# Substitutions in an antibody Fv against the trigger factor FKBP-type domain

The surface that the antibody covered combined a hydrophobic patch of leucine, isoleucine, valine and alanine with an acidic stretch of strand and a loop carrying two glycines and more acidic side chains. It belonged to the FKBP-type PPIase domain of trigger factor from Leifsonia xyli subsp. xyli.

Target sequence: GDFAQIDLVAEIGGEEVDTAANISYEIGSGELIEGIDEALDTLTAGETTTFEAPLMGGDHEGENAQITVTLNAVKERELP

Starting Fv: VH: QVQLVQSGAEVKKPGASVKVSCKASGYTSTLYEVHWVRQAPGQGLEWMGRIVKDPSNTKYAPRLQDRVTMTRDTSTSTVYMELSSLRSEDTAVYYCARLSYLSQENYWGQGTTVTVSS VL: DVVMTQSPLSLPVTLGQPASISCKSSQSLLKSNGNNSLHWFQQRPGQSPRRLIYKGSNRMSGVPDRFSGSGSGTDFTLKISRVEAEDVGVYYCMQDFTYPITFGQGTRLEIK

Modelled complex:
Amino acid sequence: GDFAQIDLVAEIGGEEVDTAANISYEIGSGELIEGIDEALDTLTAGETTTFEAPLMGGDHEGENAQITVTLNAVKERELP
Amino acid sequence: QVQLVQSGAEVKKPGASVKVSCKASGYTSTLYEVHWVRQAPGQGLEWMGRIVKDPSNTKYAPRLQDRVTMTRDTSTSTVYMELSSLRSEDTAVYYCARLSYLSQENYWGQGTTVTVSS
Amino acid sequence: DVVMTQSPLSLPVTLGQPASISCKSSQSLLKSNGNNSLHWFQQRPGQSPRRLIYKGSNRMSGVPDRFSGSGSGTDFTLKISRVEAEDVGVYYCMQDFTYPITFGQGTRLEIK
Repeated sequence: GDFAQIDLVAEIGGEEVDTAANISYEIGSGELIEGIDEALDTLTAGETTTFEAPLMGGDHEGENAQITVTLNAVKERELP
Repeated sequence: QVQLVQSGAEVKKPGASVKVSCKASGYTSTLYEVHWVRQAPGQGLEWMGRIVKDPSNTKYAPRLQDRVTMTRDTSTSTVYMELSSLRSEDTAVYYCARLSYLSQENYWGQGTTVTVSS
Repeated sequence: DVVMTQSPLSLPVTLGQPASISCKSSQSLLKSNGNNSLHWFQQRPGQSPRRLIYKGSNRMSGVPDRFSGSGSGTDFTLKISRVEAEDVGVYYCMQDFTYPITFGQGTRLEIK
């Protein structure tokens, strides 16, 4: 339910192949790369971790990449 | 949420060039893989090409490769498509679309109408 | 170039009834990893296209479960189990198995 503000970097062989900066992700939604929710569970704001996951599209689809996630902030869902 | 914003409509004469921009709005996402697709009035979709992080791996549709150039300005998160030697057949709506390797997101720009007339 | 052939090109449907759209490719789109490089797009009137189905059968996030994709190799089908008014538009299949990327001609779905 909560939203994480995060940065993501995907690398293959040390070369960056995709990034997403300062995006809003609903934790548990399944909209981002496999493994992201587990990685975020290990972080508090300001921290970074790396995990491996298969890429979701493009010429590298299904290829394992090193994913670096930085948790910038966590925001609670706003209710009226 | 990342949205793609394209430059405004263009009216051009045959033989001219047009350069259409595509920019991420809101929070920054790197526009590494961007595809360009055009749609002539009343017609279907035609893929024009795609740019990736390494410009040497840019792919163009063979029908257009002599006339199309795709470039990126990383400082502004903007991708450009330039089509030269315009003909009336190039009249179309031109779309950019971002492909992400990290998510299921598939965002298209709003489209840019290019009209080529004498 | 891989030719993508859709049928029908015009599809009038009564609200609440099913719709089915065929897409055939001139060569197999099945990759060695078992994934089909075939995707379905919807273009509502006056709007940009959006992807509905990726890799033959996988729904994009936010796409209602009344949309389904099936098929493999050269023959693919998009089905809408119960057509709603918001489903009006043109549907395209697209292959990215090999360059250049190519689309089918489009199927115009209308409410009759």

Every structure and every effect on binding described here was predicted by computer, and none was measured. HC and LC mark the antibody's heavy and light chains, and residues are numbered sequentially along each chain, without an antibody numbering scheme.

In the starting model, CDR-H3 lay across the hydrophobic patch. Around it, HC Arg98 formed a salt bridge with target Asp18, HC Arg50 with target Asp59, and LC Lys55 with target Glu61.

## Trial 1: HC L102F

HC Leu102, in CDR-H3, rested against target Leu8, Ala10, Asp18, Thr19, Ile33 and Ile67. With phenylalanine there, the design was predicted to bind far better, and the substitution was carried forward.

The ring added target Val9 and Ala20 and gave up packing on Ile33, while keeping a backbone hydrogen bond to it. Elsewhere, HC Glu33 gained contacts with target Gly58 and Asp59. The larger, flat side chain probably filled the hydrophobic patch more completely.

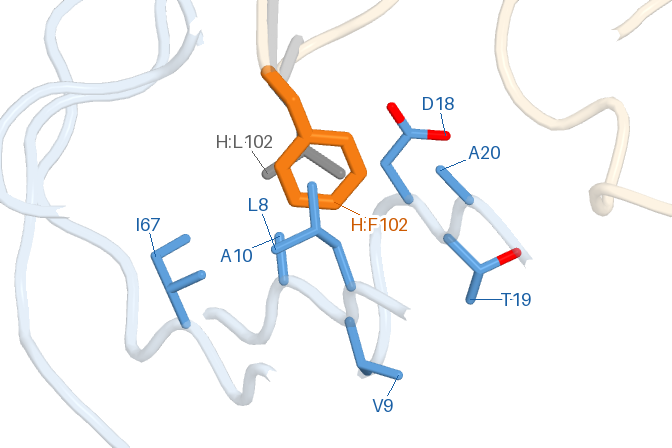
HC L102F, with the old side chain in gray, the new one in orange, and target residues including Leu8, Val9, Ala20 and Ile67 in blue. The close-ups each come from a single predicted structure, whose polar contacts are dashed; only those that persist from model to model count as bonds in the text.

## Trial 2: HC E33I

In CDR-H1, HC Glu33 touched target Gly58 and hydrogen-bonded to the backbone of Asp59, despite lying near that residue's negative charge. Isoleucine came out behind the best design so far in the prediction and was dropped.

It packed against target Asp18 instead. Losing the hydrogen bond, along with a salt bridge between HC Lys53 and target Glu15, may have outweighed any relief from charge repulsion.

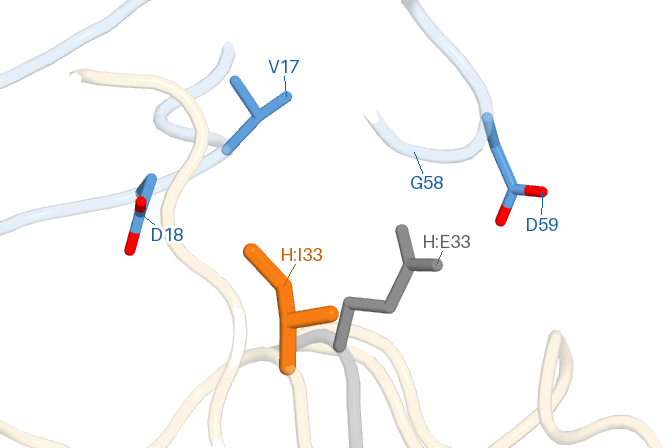
HC E33I beside target Val17, Asp18, Gly58 and Asp59.

## Trial 3: LC T98Q

LC Thr98, in CDR-L3, had no consistent contact with the target. Glutamine left predicted binding about the same, so threonine stayed. The longer side chain found no partner either, which probably explained the indifference.

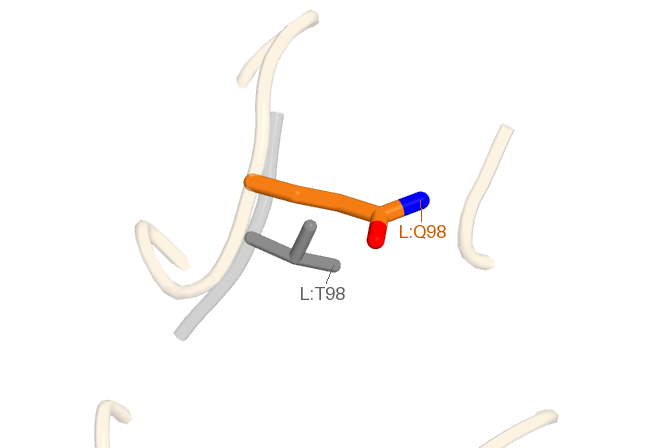
LC T98Q, with no target residue near enough to draw.

## Trial 4: HC V52L

HC Val52, in CDR-H2, lay against target Asp59. The change to leucine was computed to be favorable and joined HC L102F in the best design so far.

Leucine touched the same aspartate, which also gained a hydrogen bond from LC Tyr99, while HC Lys53 stopped packing against target Glu16. The extra reach may have given a closer fit to the target's loop.

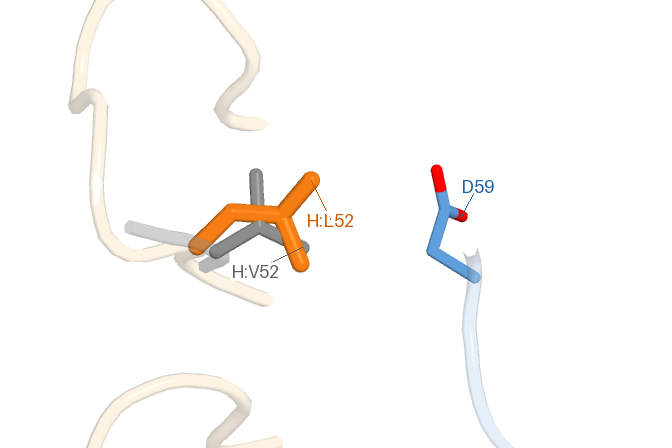
HC V52L next to target Asp59.

## Trial 5: HC Y101P

HC Tyr101, in CDR-H3, spanned target Val17, Asp18, Leu55, Gly57, Gly58 and His60, and its backbone hydrogen-bonded to Asp18 and Met56. The proline variant was predicted to bind far worse and was discarded.

Proline kept the bond to target Met56 but packed only against Asp18 and Leu55. Having no backbone NH, it could not donate a hydrogen bond to Asp18. Both that loss and the removal of the tyrosine side chain likely contributed.

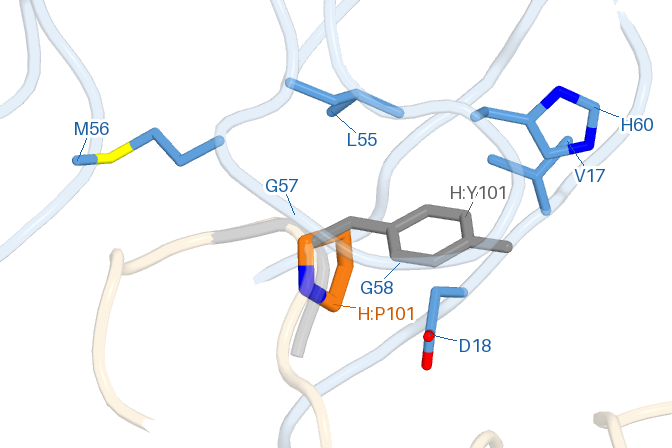
HC Y101P among target Val17, Asp18, Leu55 through Gly58, and His60.

## Trial 6: HC N57D

HC Asn57 sat in CDR-H2 without a lasting target contact. Aspartate came out ahead in the prediction and was kept, alongside HC L102F and V52L.

The new residue did not engage the target either, and a backbone hydrogen bond from HC Thr30 to target Thr19 disappeared. The contacts did not explain the gain.

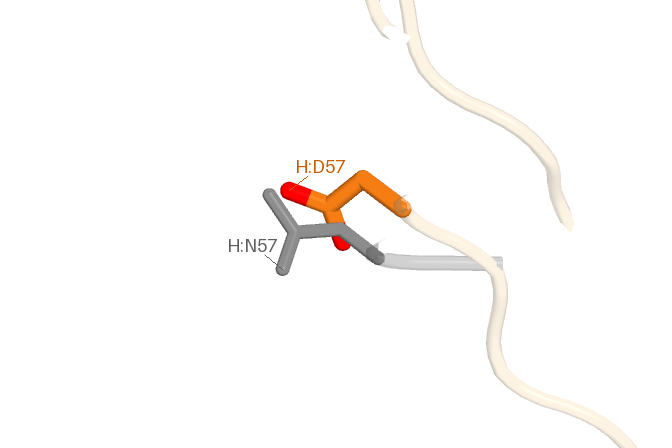
HC N57D, with no target residue within drawing range.

## Trial 7: LC Y99K

LC Tyr99, in CDR-L3, hydrogen-bonded to target Asp59. Lysine was computed to be roughly neutral and was not adopted.

It formed a salt bridge with the same aspartate. One polar link apparently stood in for the other, perhaps because the cost of taking water away from a charge offset the added attraction.

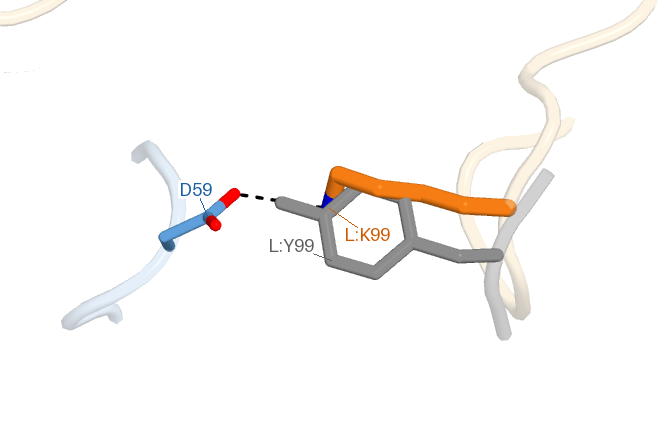
LC Y99K beside target Asp59.

## Trial 8: HC F102L

HC Phe102 covered target Leu8, Val9, Ala10, Asp18, Thr19, Ala20 and Ile67. Restoring the original leucine put the design far behind in the prediction, and phenylalanine remained.

Leucine held the backbone bond to target Ile33 but no longer packed against Val9 or Ala20. This mirrored trial 1 and supported the idea that broad coverage of the patch mattered.

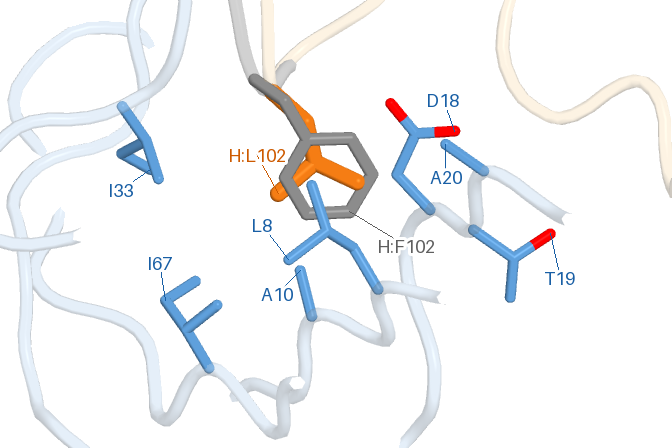
HC F102L with target residues including Leu8, Ala10, Ala20, Ile33 and Ile67.

## Trial 9: HC S29L

HC Ser29, in CDR-H1, made no regular contact with the target. Leucine was predicted to bind worse and was set aside.

It reached target Ala20, and neighboring HC Thr28 and Thr30 gained hydrogen bonds to the same strand. These added contacts did not account for the decline, although a bulky residue might have strained the loop.

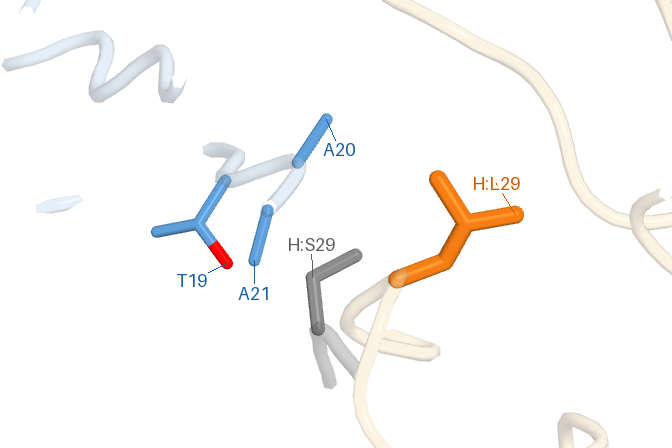
HC S29L near target Thr19, Ala20 and Ala21.

## Trial 10: HC F102S

Serine replaced HC Phe102, whose ring lay over the patch around target Leu8, Ala10 and Ile67. The substitution was computed to be strongly unfavorable and was not kept.

The variant could not be placed on the target with confidence, so its contacts were unknown. A small polar side chain presumably left the hydrophobic patch unfilled.

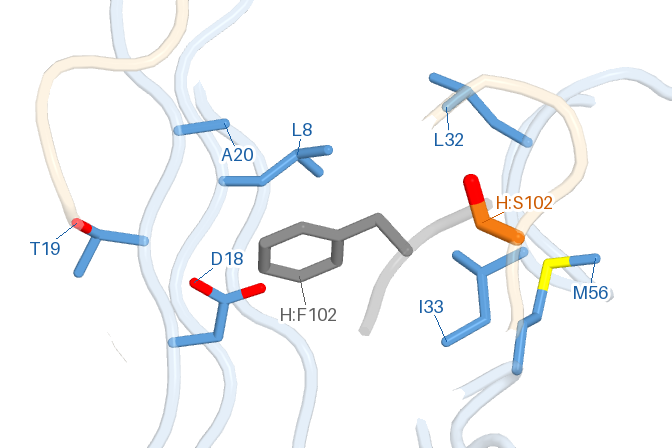
HC F102S laid onto the earlier design's pose, with target residues including Leu8, Asp18, Ala20 and Ile33.

## Trial 11: LC F97L

LC Phe97, in CDR-L3, had no stable partner on the target. Leucine came out about level in the prediction, leaving the best design so far unchanged. It also lacked a steady contact, suggesting that a ring at this position contributed little to the interface.

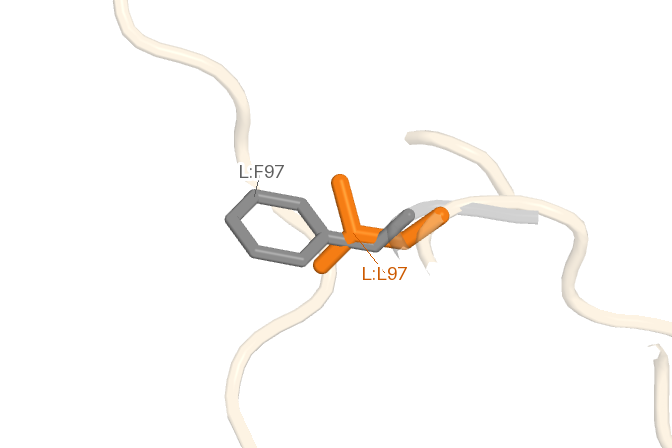
LC F97L, with the target too distant to be drawn.

## Trial 12: HC S103G

HC Ser103, in CDR-H3, only grazed target Glu31, Leu32 and Met56. With glycine, the design was predicted to bind far worse, so serine was retained.

Glycine brushed the same residues, and the contacts offered no clear explanation. Serine may have helped to shape the loop next to HC Phe102, a role that flexible glycine would fill poorly.

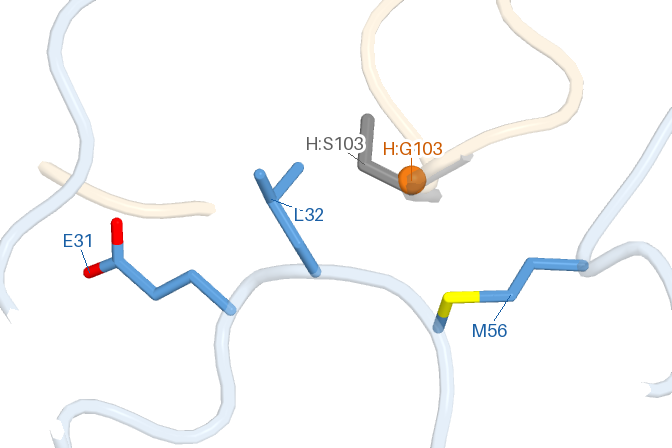
HC S103G near target Glu31, Leu32 and Met56.

## Trial 13: HC Y101F

This substitution removed only the hydroxyl of HC Tyr101, which lay between target Val17 and Asp18 on one side and the Gly57 to His60 loop on the other. The variant fell far behind in the prediction and was dropped.

Phenylalanine preserved the packing partners and backbone hydrogen bonds, although HC Leu52 lost its contact with target Asp59. The hydroxyl seemed important, but the residue's own contacts did not reveal why.

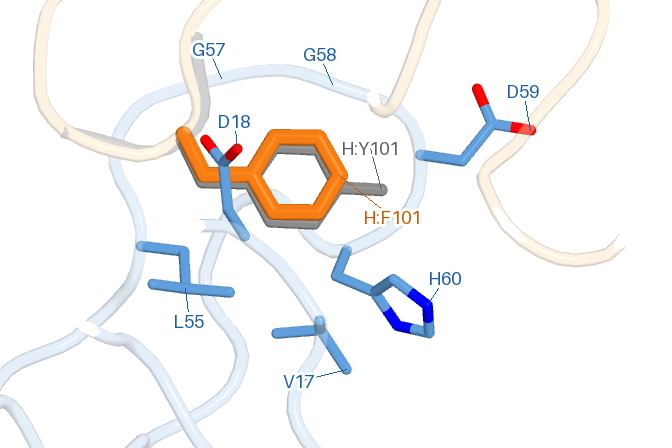
HC Y101F with target residues including Val17, Asp18, Leu55, Asp59 and His60.

## Trial 14: HC Q104S

HC Gln104, in CDR-H3, leaned on target Met56 and hydrogen-bonded to its backbone. Shortening it to serine was computed to be unfavorable, and glutamine stayed.

Serine made only glancing contact with that methionine. It was probably too short to supply either the packing or the hydrogen bond.

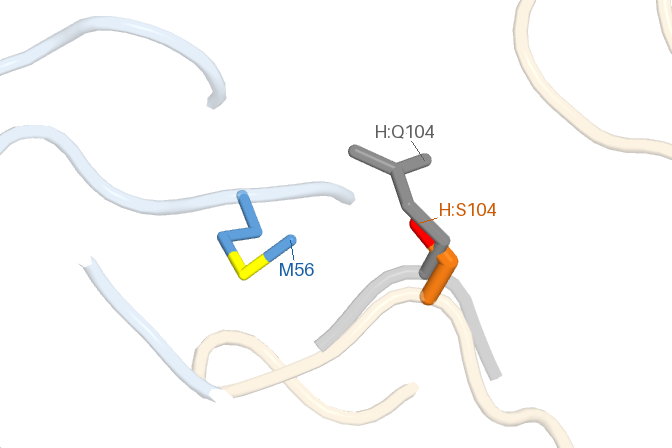
HC Q104S beside target Met56.

## Trial 15: HC S103T

HC Ser103, in light contact with target Glu31, Leu32 and Met56, was changed to threonine. Predicted binding was much worse, and the change was discarded.

Threonine kept a hydroxyl and packed against target Leu32, so a hydroxyl alone was not enough. Its branch close to the backbone may have disturbed the conformation of CDR-H3.

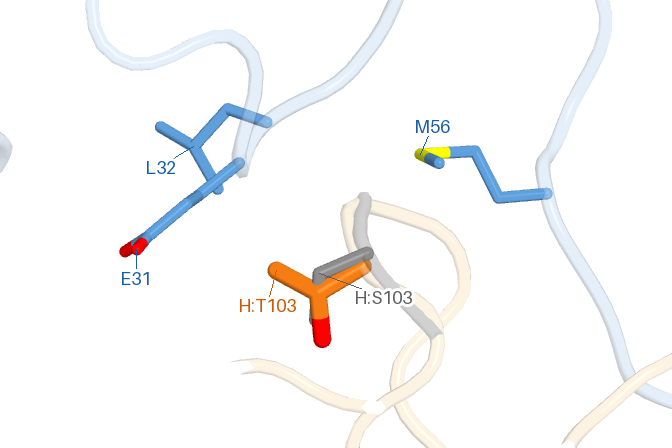
HC S103T with target Glu31, Leu32 and Met56.

## Trial 16: HC L52V

HC Leu52 rested on target Asp59. Going back to valine came out behind in the prediction, so leucine was kept.

Valine now scarcely reached target Asp59, and HC Asp57 came close to that like charge. Looser packing, possibly with some repulsion, was a plausible cause and agreed with trial 4.

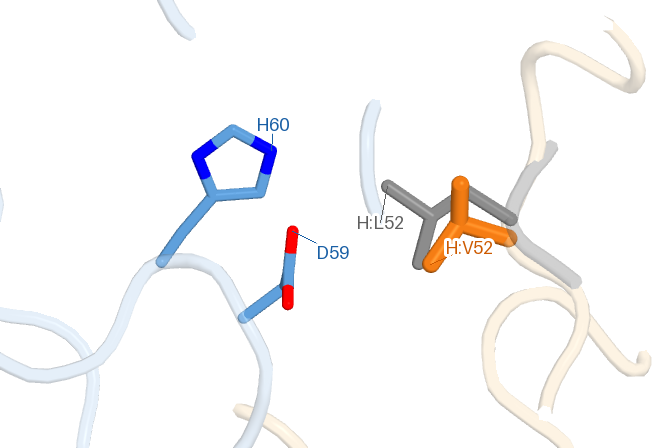
HC L52V near target Asp59 and His60.

## Trial 17: HC S103L

Leucine took the place of HC Ser103, which skimmed target Glu31, Leu32 and Met56. It was computed to be highly unfavorable and was not carried forward.

Leucine settled against target Leu32 and LC Lys31 gained a salt bridge to target Glu61, but HC Tyr101 lost its packing on target Gly58. Since glycine and threonine had also fared badly, the loop probably depended on serine's particular size and backbone preferences.

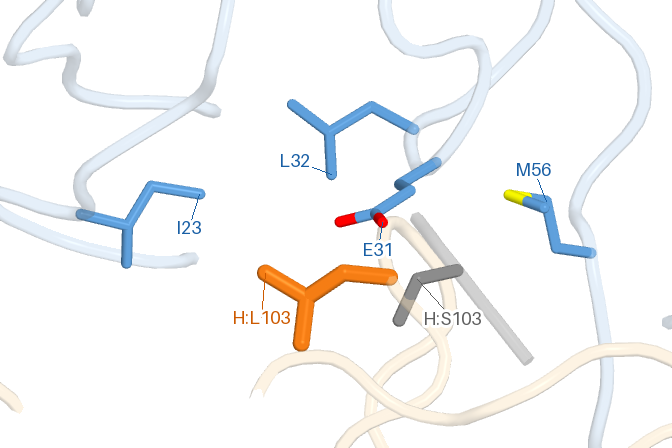
HC S103L among target Ile23, Glu31, Leu32 and Met56.

## Trial 18: HC Y32L

HC Tyr32, in CDR-H1, lay along target Glu16, Val17 and Asp18 and hydrogen-bonded to Glu16. The leucine variant was predicted to bind far worse, and tyrosine remained.

Leucine still touched target Val17 and Asp18 but lost both interactions with Glu16. This acidic strand likely suited a side chain that offered a broad ring and a hydrogen bond donor together.

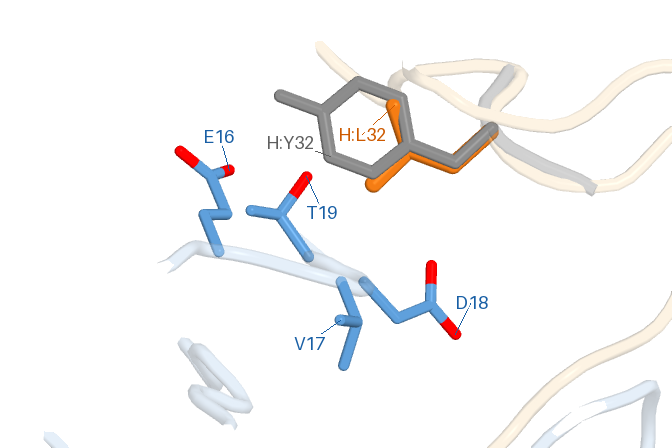
HC Y32L alongside target Glu16, Val17, Asp18 and Thr19.

## The design with HC V52L, N57D and L102F

The best design overall carried HC V52L, N57D and L102F, with an unchanged light chain. It was predicted to bind far better than the starting Fv, and its interface was modelled with confidence.

Final Fv: VH: QVQLVQSGAEVKKPGASVKVSCKASGYTSTLYEVHWVRQAPGQGLEWMGRILKDPSDTKYAPRLQDRVTMTRDTSTSTVYMELSSLRSEDTAVYYCARLSYFSQENYWGQGTTVTVSS VL: DVVMTQSPLSLPVTLGQPASISCKSSQSLLKSNGNNSLHWFQQRPGQSPRRLIYKGSNRMSGVPDRFSGSGSGTDFTLKISRVEAEDVGVYYCMQDFTYPITFGQGTRLEIK

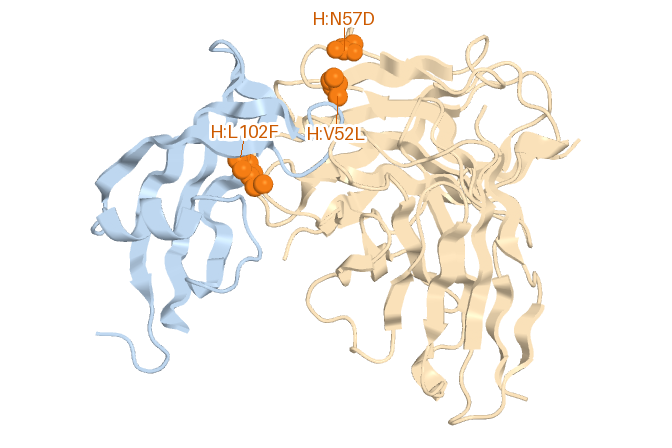
The whole final complex, with the target in pale blue, the antibody in pale orange, and the side chains of HC Leu52, Asp57 and Phe102 as orange spheres.

## What the predictions favored against this target

CDR-H3 carried the center of the interface. The predictions favored phenylalanine at HC 102 over the hydrophobic patch, tyrosine at HC 101 between strand and loop, serine at HC 103, and glutamine at HC 104, long enough to reach target Met56.

On the acidic surroundings, they favored HC Tyr32 against target Glu16, and HC Glu33 and Leu52 against target Asp59. Aspartate was preferred to asparagine at HC 57 for no evident reason. LC 99 accepted tyrosine or lysine as a partner for target Asp59, and the changes tried at LC 97 and 98 made little difference. The salt bridges from HC Arg50, HC Arg98 and LC Lys55 were present in both the starting and final models, though those residues were never varied.

The predictions argued against shrinking HC Phe102, Gln104 or Leu52, removing the hydroxyl of HC Tyr101 or putting proline there, replacing HC Ser103, and placing aliphatic side chains at HC 29, 32 or 33. New contacts alone were a poor guide: leucine at HC 29 and threonine or leucine at HC 103 all added packing, yet all were predicted to bind worse.